User: What chemical problem does this site on a GNAT family acetyltransferase pose for a 63-residue minibinder?

Reply: It mixes greasy leucines and prolines with charged arginines and exposed loop backbone, so a binder must cover nonpolar surface without stranding polar groups. All structures and binding outcomes here come from computed models, not measurements.

User: The target is: MFEYRLLSPADIGEICRLQEVCYSADFHESPRSLLAKVLAAPQSCFLACREGRAVAYILALPWKAGEPIALDSACCSIPQAADCMYIHDMAVGPSARGGGAGRQLLERVHAVAERLSLRRHCLVAVQGAASFWERHGFRRQEAGSGIDSCLARYGPDALYMERIVPQAAYGGPPDML

The starting binder, our first baseline, is: MEDEFDRFDREYAEELLESSKEMREYFKRKDYKDLEFTREEFDEMSKAIEERIRRLEEFLESS

This is the structural model for those sequences.
Amino acid sequence: MFEYRLLSPADIGEICRLQEVCYSADFHESPRSLLAKVLAAPQSCFLACREGRAVAYILALPWKAGEPIALDSACCSIPQAADCMYIHDMAVGPSARGGGAGRQLLERVHAVAERLSLRRHCLVAVQGAASFWERHGFRRQEAGSGIDSCLARYGPDALYMERIVPQAAYGGPPDML
Amino acid sequence: MEDEFDRFDREYAEELLESSKEMREYFKRKDYKDLEFTREEFDEMSKAIEERIRRLEEFLESS
């Protein structure tokens, strides 16, 4: 059974270890890049632990749709006009696979997005992860020129993906198509 | 446009303020070498935390 909680700066060493076993070196980020996300959005970054040791994590932050964050960006500030919840990174270590950690981390991020009324959720899928994200309701979006330049940093197989949460019954406003 | 926290309800802003204060206390206990950062990087992060705390306190007072 895993314990889930918000990430703190003290967890960055464990996050770095998880990233080493979950991603090829091409996708590794520096400790200060990872810490920048936790500092920017401390309420939407979560850790899964077992017996005091991190086994999975997710880094997410309110952001602008269509503007994915470059790998290893060390400065990250929440935009004032955020219109999406951006999932920057998620890793599930080998010892946590098949135990539901990825789903539980996603559910926690989705709960924050709902609380902030961020109906659009965005990410860049790498290393063949697109089918996992499709099972969670994300779909590939065609890249614009700005998205293409950021995707180049992630490599040729990177895909920008989005999910739109259905609009709840909302008093007054016109429907979106 | 200046209301960077417009999307937040008051409780969320209070929670973010509390988390930010915990991060400030963490950084007070550390030297930049403890986190393997340059002094400049450490100071920039600490300053960003202090600035967020100040802005959140102003936002919560003005609400």

Is predicted binding stronger or weaker with R7H and M45A together?

Reply: Neither; about equal. The binder's loop residue Arg7 hydrogen-bonds to the backbone of target Ala82 and Leu116, whereas histidine only grazes target Arg115. In binder helix 2, Met45 lies against target Arg32, Leu35 and Leu39, while alanine just brushes Leu39. The contacts don't explain why these losses are tolerated.

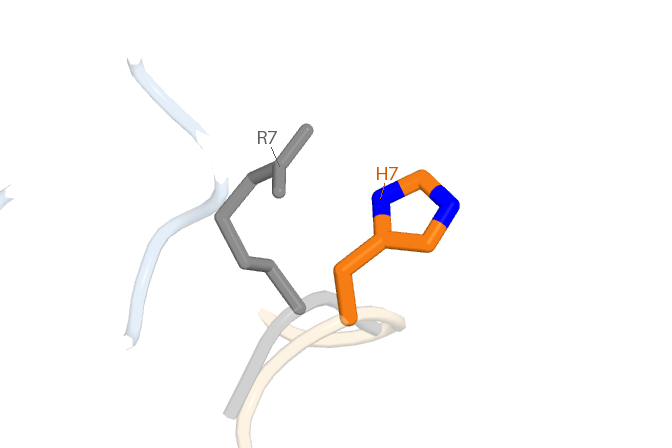
R7H, with the old binder overlaid on the new pose and no target residue near enough to draw; close-ups show old side chains gray, new ones orange and target residues blue. Only one of the repeated predictions is pictured each time, with dashes for its possible hydrogen bonds; the text follows the consensus of the predictions, so the two can differ.

User: I'm curious whether Y12L holds the modelled target more firmly than the baseline does.

Reply: No, just as firmly. In binder helix 1, leucine keeps tyrosine's packing against target Arg115 and Leu116 but loses Gln43 and Val112. Binder Leu16 and Ser19 also let go of target Gln43. The retained packing may be enough.

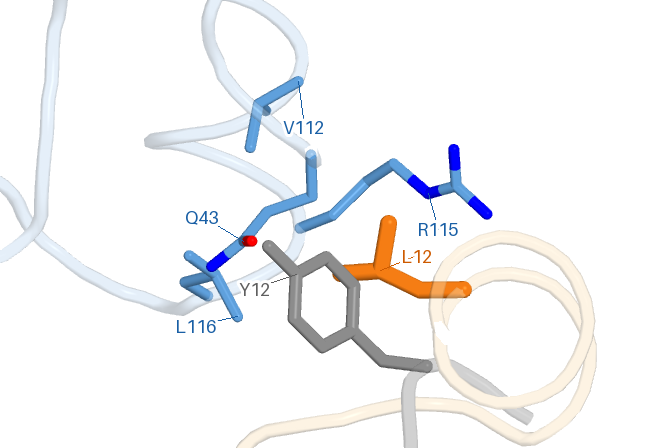
Y12L beside target Gln43, Val112, Arg115 and Leu116.

User: Hypothetically, would E4I make binding worse or better?

Reply: Far better, the prediction says. Glutamate in this binder loop rests against target Gln80. Isoleucine keeps that contact, adds target Ala82 and forms a backbone-to-backbone hydrogen bond with Gln80. A branched, nonpolar side chain plausibly settles the loop where the backbones can pair. This variant becomes the baseline.

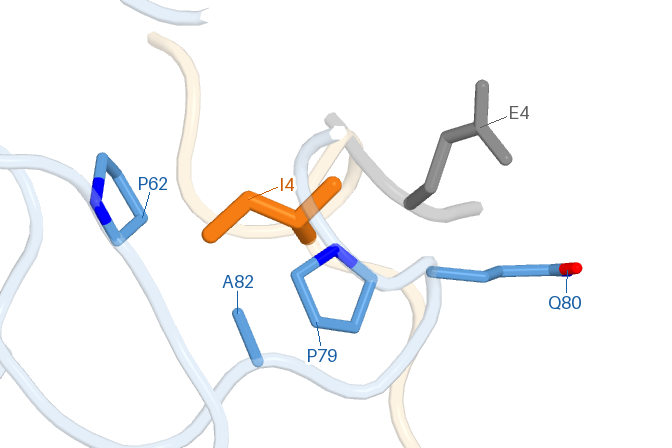
E4I near target Pro62, Pro79, Gln80 and Ala82, with the old binder overlaid on the new pose.

User: Is R7L expected to be harmful or helpful?

Reply: Very harmful, apparently. Binder Arg7 now hydrogen-bonds to the backbone of target Leu116 and Ser117 and lies against Leu116 and Leu118. Leucine's side chain cannot donate hydrogen bonds and only skims target Arg115 and Leu116. Since histidine is tolerated in the earlier variant, arginine's importance may depend on the loop's position with Ile4.

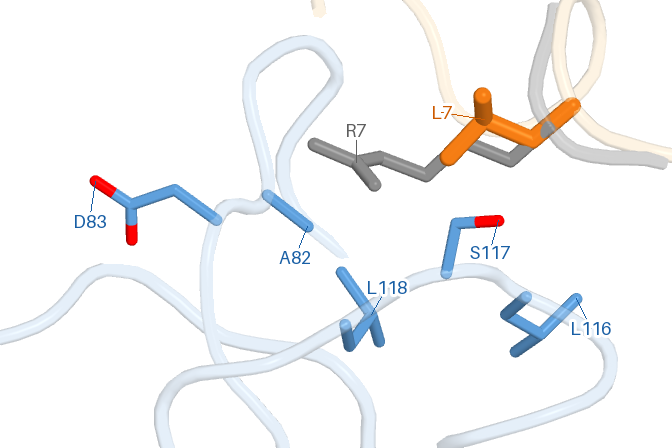
R7L among target Ala82, Asp83, Leu116, Ser117 and Leu118.

User: Does the binder bind better in the model with L35F?

Reply: No, about the same. Either side chain in this binder loop meets the target's own Leu35, so the larger ring finds no new partner.

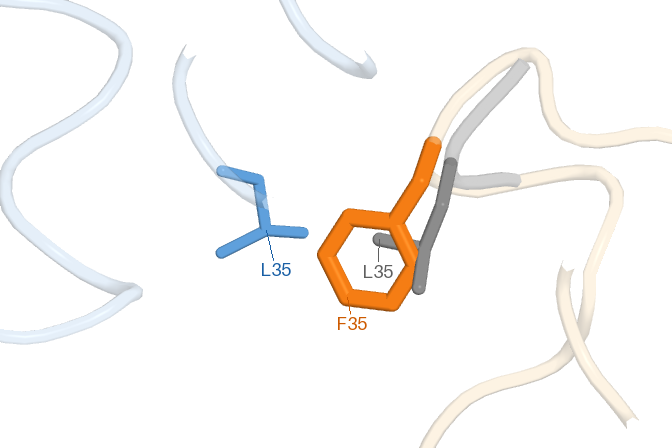
Binder L35F next to target Leu35.

User: Which word fits the R55N variant's predicted binding, stronger or weaker?

Reply: Weaker. Arg55 in binder helix 2 only brushes target Gln80, and asparagine makes no lasting contact. Arginine's reach or charge may help, but so faint a contact hardly explains the drop.

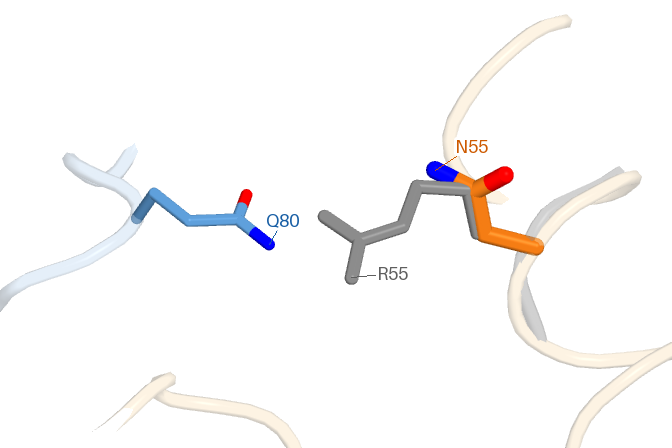
R55N near target Gln80.

User: Would Y12M with S19N leave the target more firmly bound in the model?

Reply: No, far less firmly. Methionine keeps target Arg115 and Leu116 but loses Gln43. In binder helix 1, Ser19 sits against target Pro42 and hydrogen-bonds to Gln43, while asparagine loses that bond and merely grazes Leu6, Leu7 and Pro42. Binder Arg7 also loses target Leu118. Y12L sheds the Gln43 contacts harmlessly, so poor accommodation of asparagine is a possibility, though neither replacement is isolated.

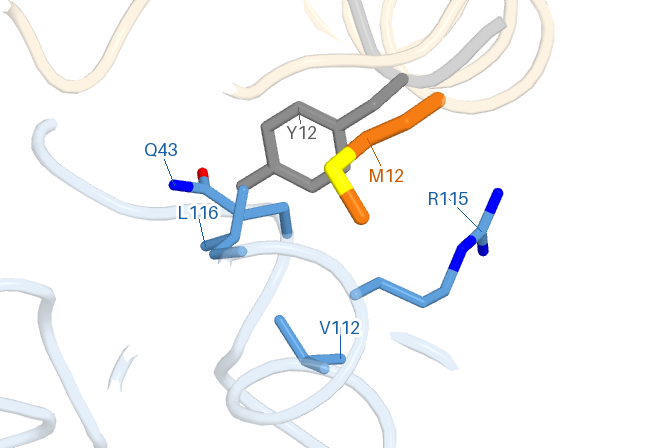
Y12M beside target Gln43, Val112, Arg115 and Leu116.

User: Hypothetically, would R7Q plus L16Q make the binder worse or better?

Reply: Much worse, by prediction. Glutamine at binder position 7 loses arginine's backbone hydrogen bonds and scarcely reaches target Ala82, Leu116 and Leu118. At position 16, in helix 1, glutamine retains leucine's contacts with target Pro42 and Gln43. The resemblance to R7L points toward position 7, but the added polarity at 16 could also cost something.

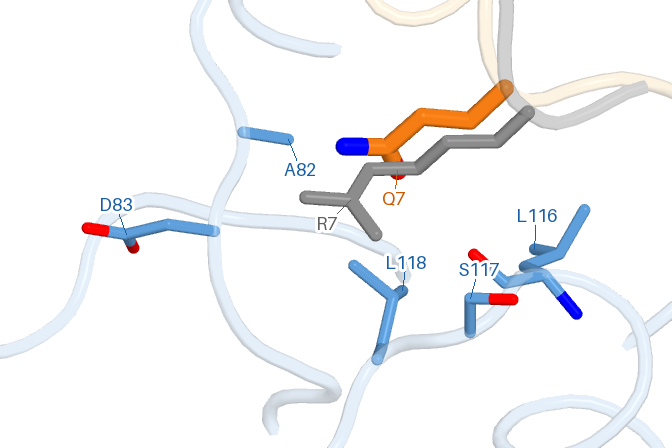
R7Q among target Ala82, Asp83, Leu116, Ser117 and Leu118.

User: Is F8P harmful or helpful to predicted binding?

Reply: Very harmful, apparently. The binder's Phe8 leans on target Leu116, and proline loses that contact. Binder Ile4 also loses its bond to target Gln80, and Arg7 its hold on Ser117 and Leu118. Proline's constrained backbone probably distorts the loop carrying all three binder residues.

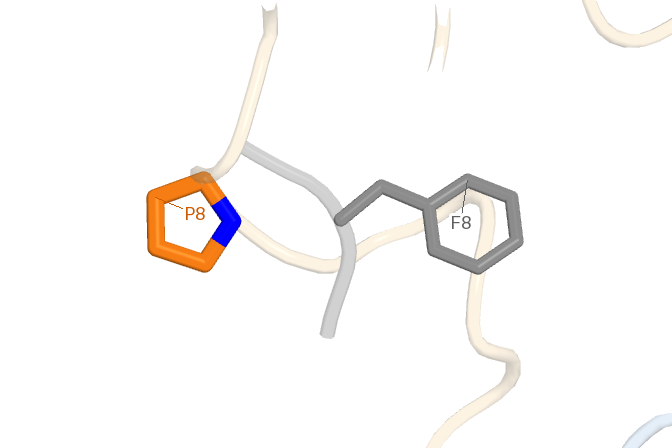
F8P, with the old binder overlaid on the new pose and no target residue near enough to draw.

User: Is binding expected to be better with E15Q and A48E?

Reply: No, about the same. In binder helix 1, Glu15's salt bridge to target Arg115 becomes a hydrogen bond, and the backbone bond with target Gln43 persists. In helix 2, Ala48 grazes target Ser77, whereas glutamate packs against Cys76 and Ser77. The changes may each be minor, or may cancel.

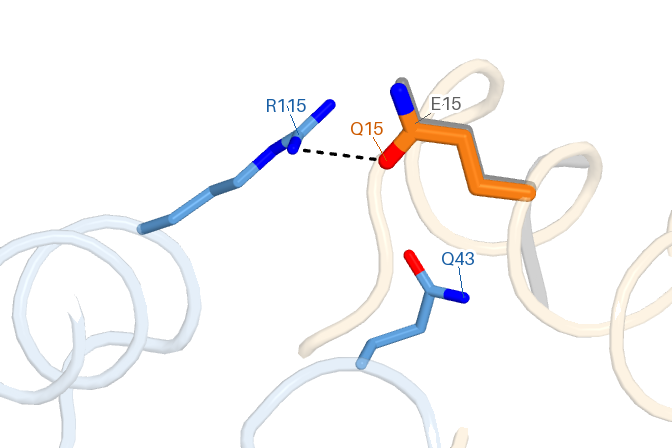
E15Q with target Gln43 and Arg115.

User: Stronger or weaker: what is predicted for E36R?

Reply: Neither; about equal. This binder loop position makes only glancing contact, with target Pro31 and Arg32 before and Arg32 after. It seems too peripheral for the charge reversal to matter.

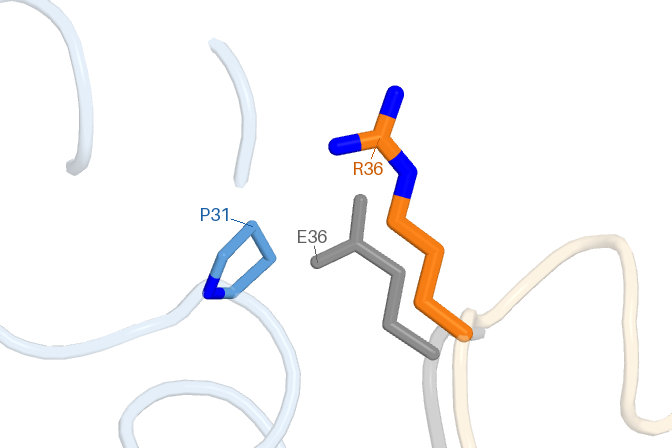
E36R near target Pro31.

User: I wonder whether I4N with D9W grips the modelled target more firmly.

Reply: No, far less firmly. The pair removes binder Ile4, which lies against target Gln80 and Ala82, and the salt bridge from the binder's loop residue Asp9 to target Arg115. Either loss could matter, but the variant has no reliable modelled placement, so its contacts are unknown.

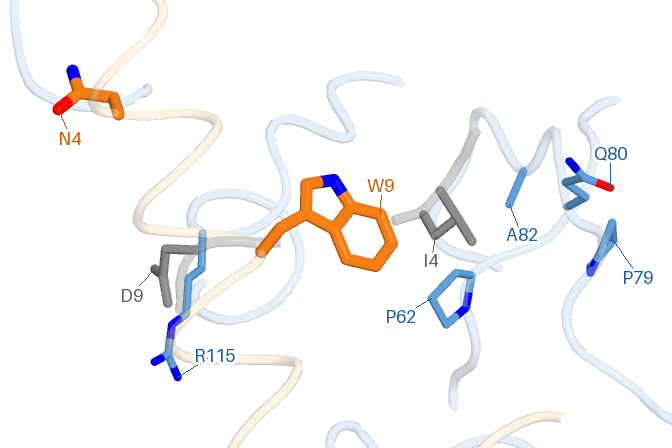
I4N and D9W overlaid on the earlier design's pose, near target Pro62, Pro79, Gln80, Ala82 and Arg115.

User: Hypothetically, would E11K with M45N worsen or improve binding?

Reply: Improve it, the model suggests. In binder helix 1, position 11 only skims target Arg115 with either charge. Asn45 keeps methionine's contact with target Leu39 and adds a hydrogen bond to the Ala74 backbone, while binder Glu41 and Glu44 gain target Cys75. A short amide plausibly suits that exposed loop, although its effect cannot be separated from E11K. Both replacements join the baseline.

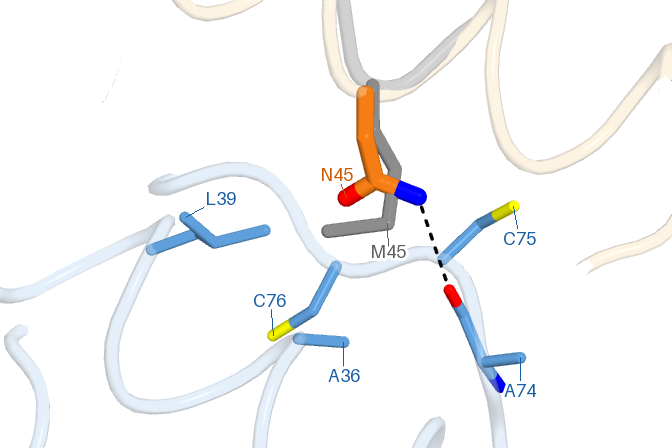
M45N among target Ala36, Leu39, Ala74, Cys75 and Cys76.

User: Does the prediction make L16I harmful or helpful?

Reply: Very harmful, apparently. Binder Leu16 touches target Pro42 and Gln43, while isoleucine keeps only Gln43, though binder Met23 picks up Val38 and Pro42. The contacts alone don't explain so large a drop. Isoleucine branches close to the backbone, which may sit badly in this helix.

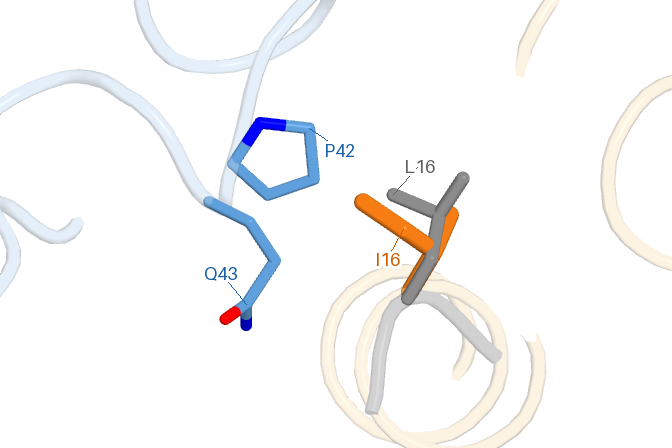
L16I beside target Pro42 and Gln43.

User: Does the binder bind better with F8Y and E44K, as modelled?

Reply: No, about the same. Tyrosine preserves the ring against target Leu116, and lysine in binder helix 2 meets target Cys75 just as glutamate does. Neither the added hydroxyl nor the reversed charge appears to find a partner.

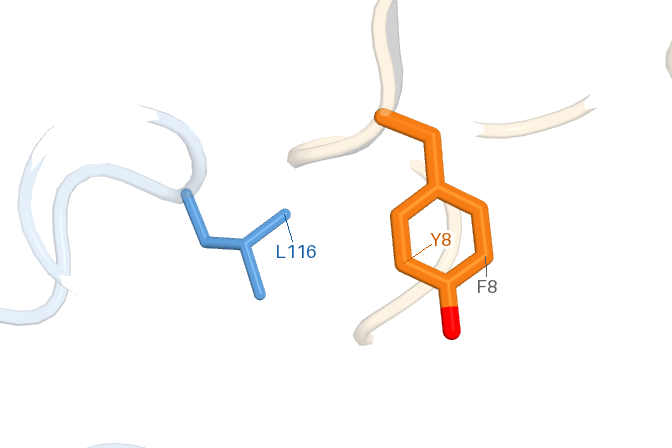
F8Y against target Leu116.

User: Is the variant with L16W and A48N predicted to bind more strongly or more weakly?

Reply: More strongly. Binder Trp16 gives up leucine's contact with target Pro42, keeps Gln43 and extends to Ala41, Pro62 and Ile78. Where Ala48 only brushes target Ser77, asparagine packs against it and hydrogen-bonds to the Cys76 backbone. Broader nonpolar coverage and the added bond could both contribute, and neither is tested alone. Both replacements are kept.

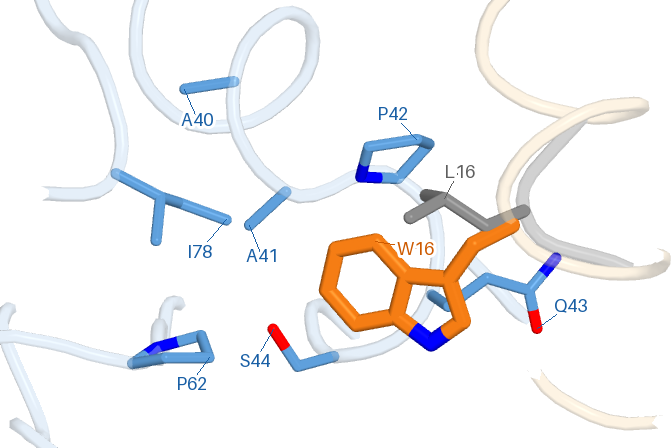
L16W among target Ala40, Ala41, Pro42, Gln43, Ser44, Pro62 and Ile78.

User: Which design is best overall?

Reply: That last variant, carrying E4I, E11K, L16W, M45N and A48N. Its predicted binding is far better than the starting binder's, and its interface is modelled with confidence.

Its sequence is: MEDIFDRFDRKYAEEWLESSKEMREYFKRKDYKDLEFTREEFDENSKNIEERIRRLEEFLESS

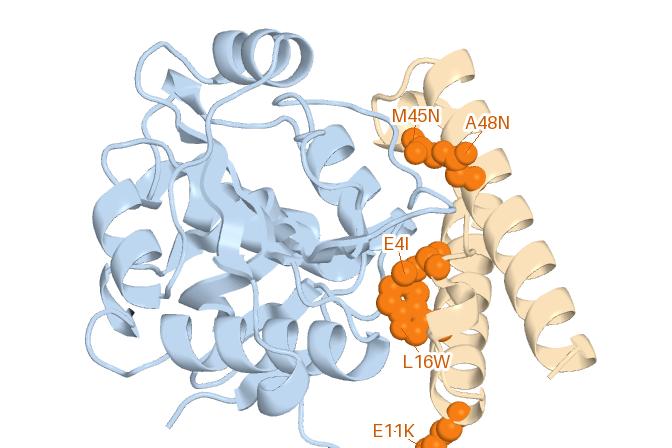
The final complex, with the target pale blue, the binder pale orange and side chains that differ from the start as orange spheres.

User: What does this target want from a binder?

Reply: The predictions favor an early binder loop with nonpolar Ile4 against target Gln80 and Ala82, Arg7 bonding to the backbone of Leu116 and Ser117, and an aromatic ring at position 8 on Leu116. Binder Asp9 and Glu15 offer negative charges to target Arg115, though neither is shown to be essential.

In binder helix 1, they favor tryptophan at 16, reaching target Pro62 and Ile78, and small Ser19 beside Pro42 and Gln43. In helix 2, they favor asparagines at 45 and 48 for the target backbone at Ala74 and Cys76, and long Arg55 near Gln80. The support for positions 19, 45 and 48, and for tryptophan at 16, comes from paired replacements.

They disfavor leucine at binder position 7, proline at 8, isoleucine at 16 and asparagine at 55, as well as the pairs Y12M with S19N, R7Q with L16Q, and I4N with D9W. Binder positions 35, 36 and 44 appear more forgiving.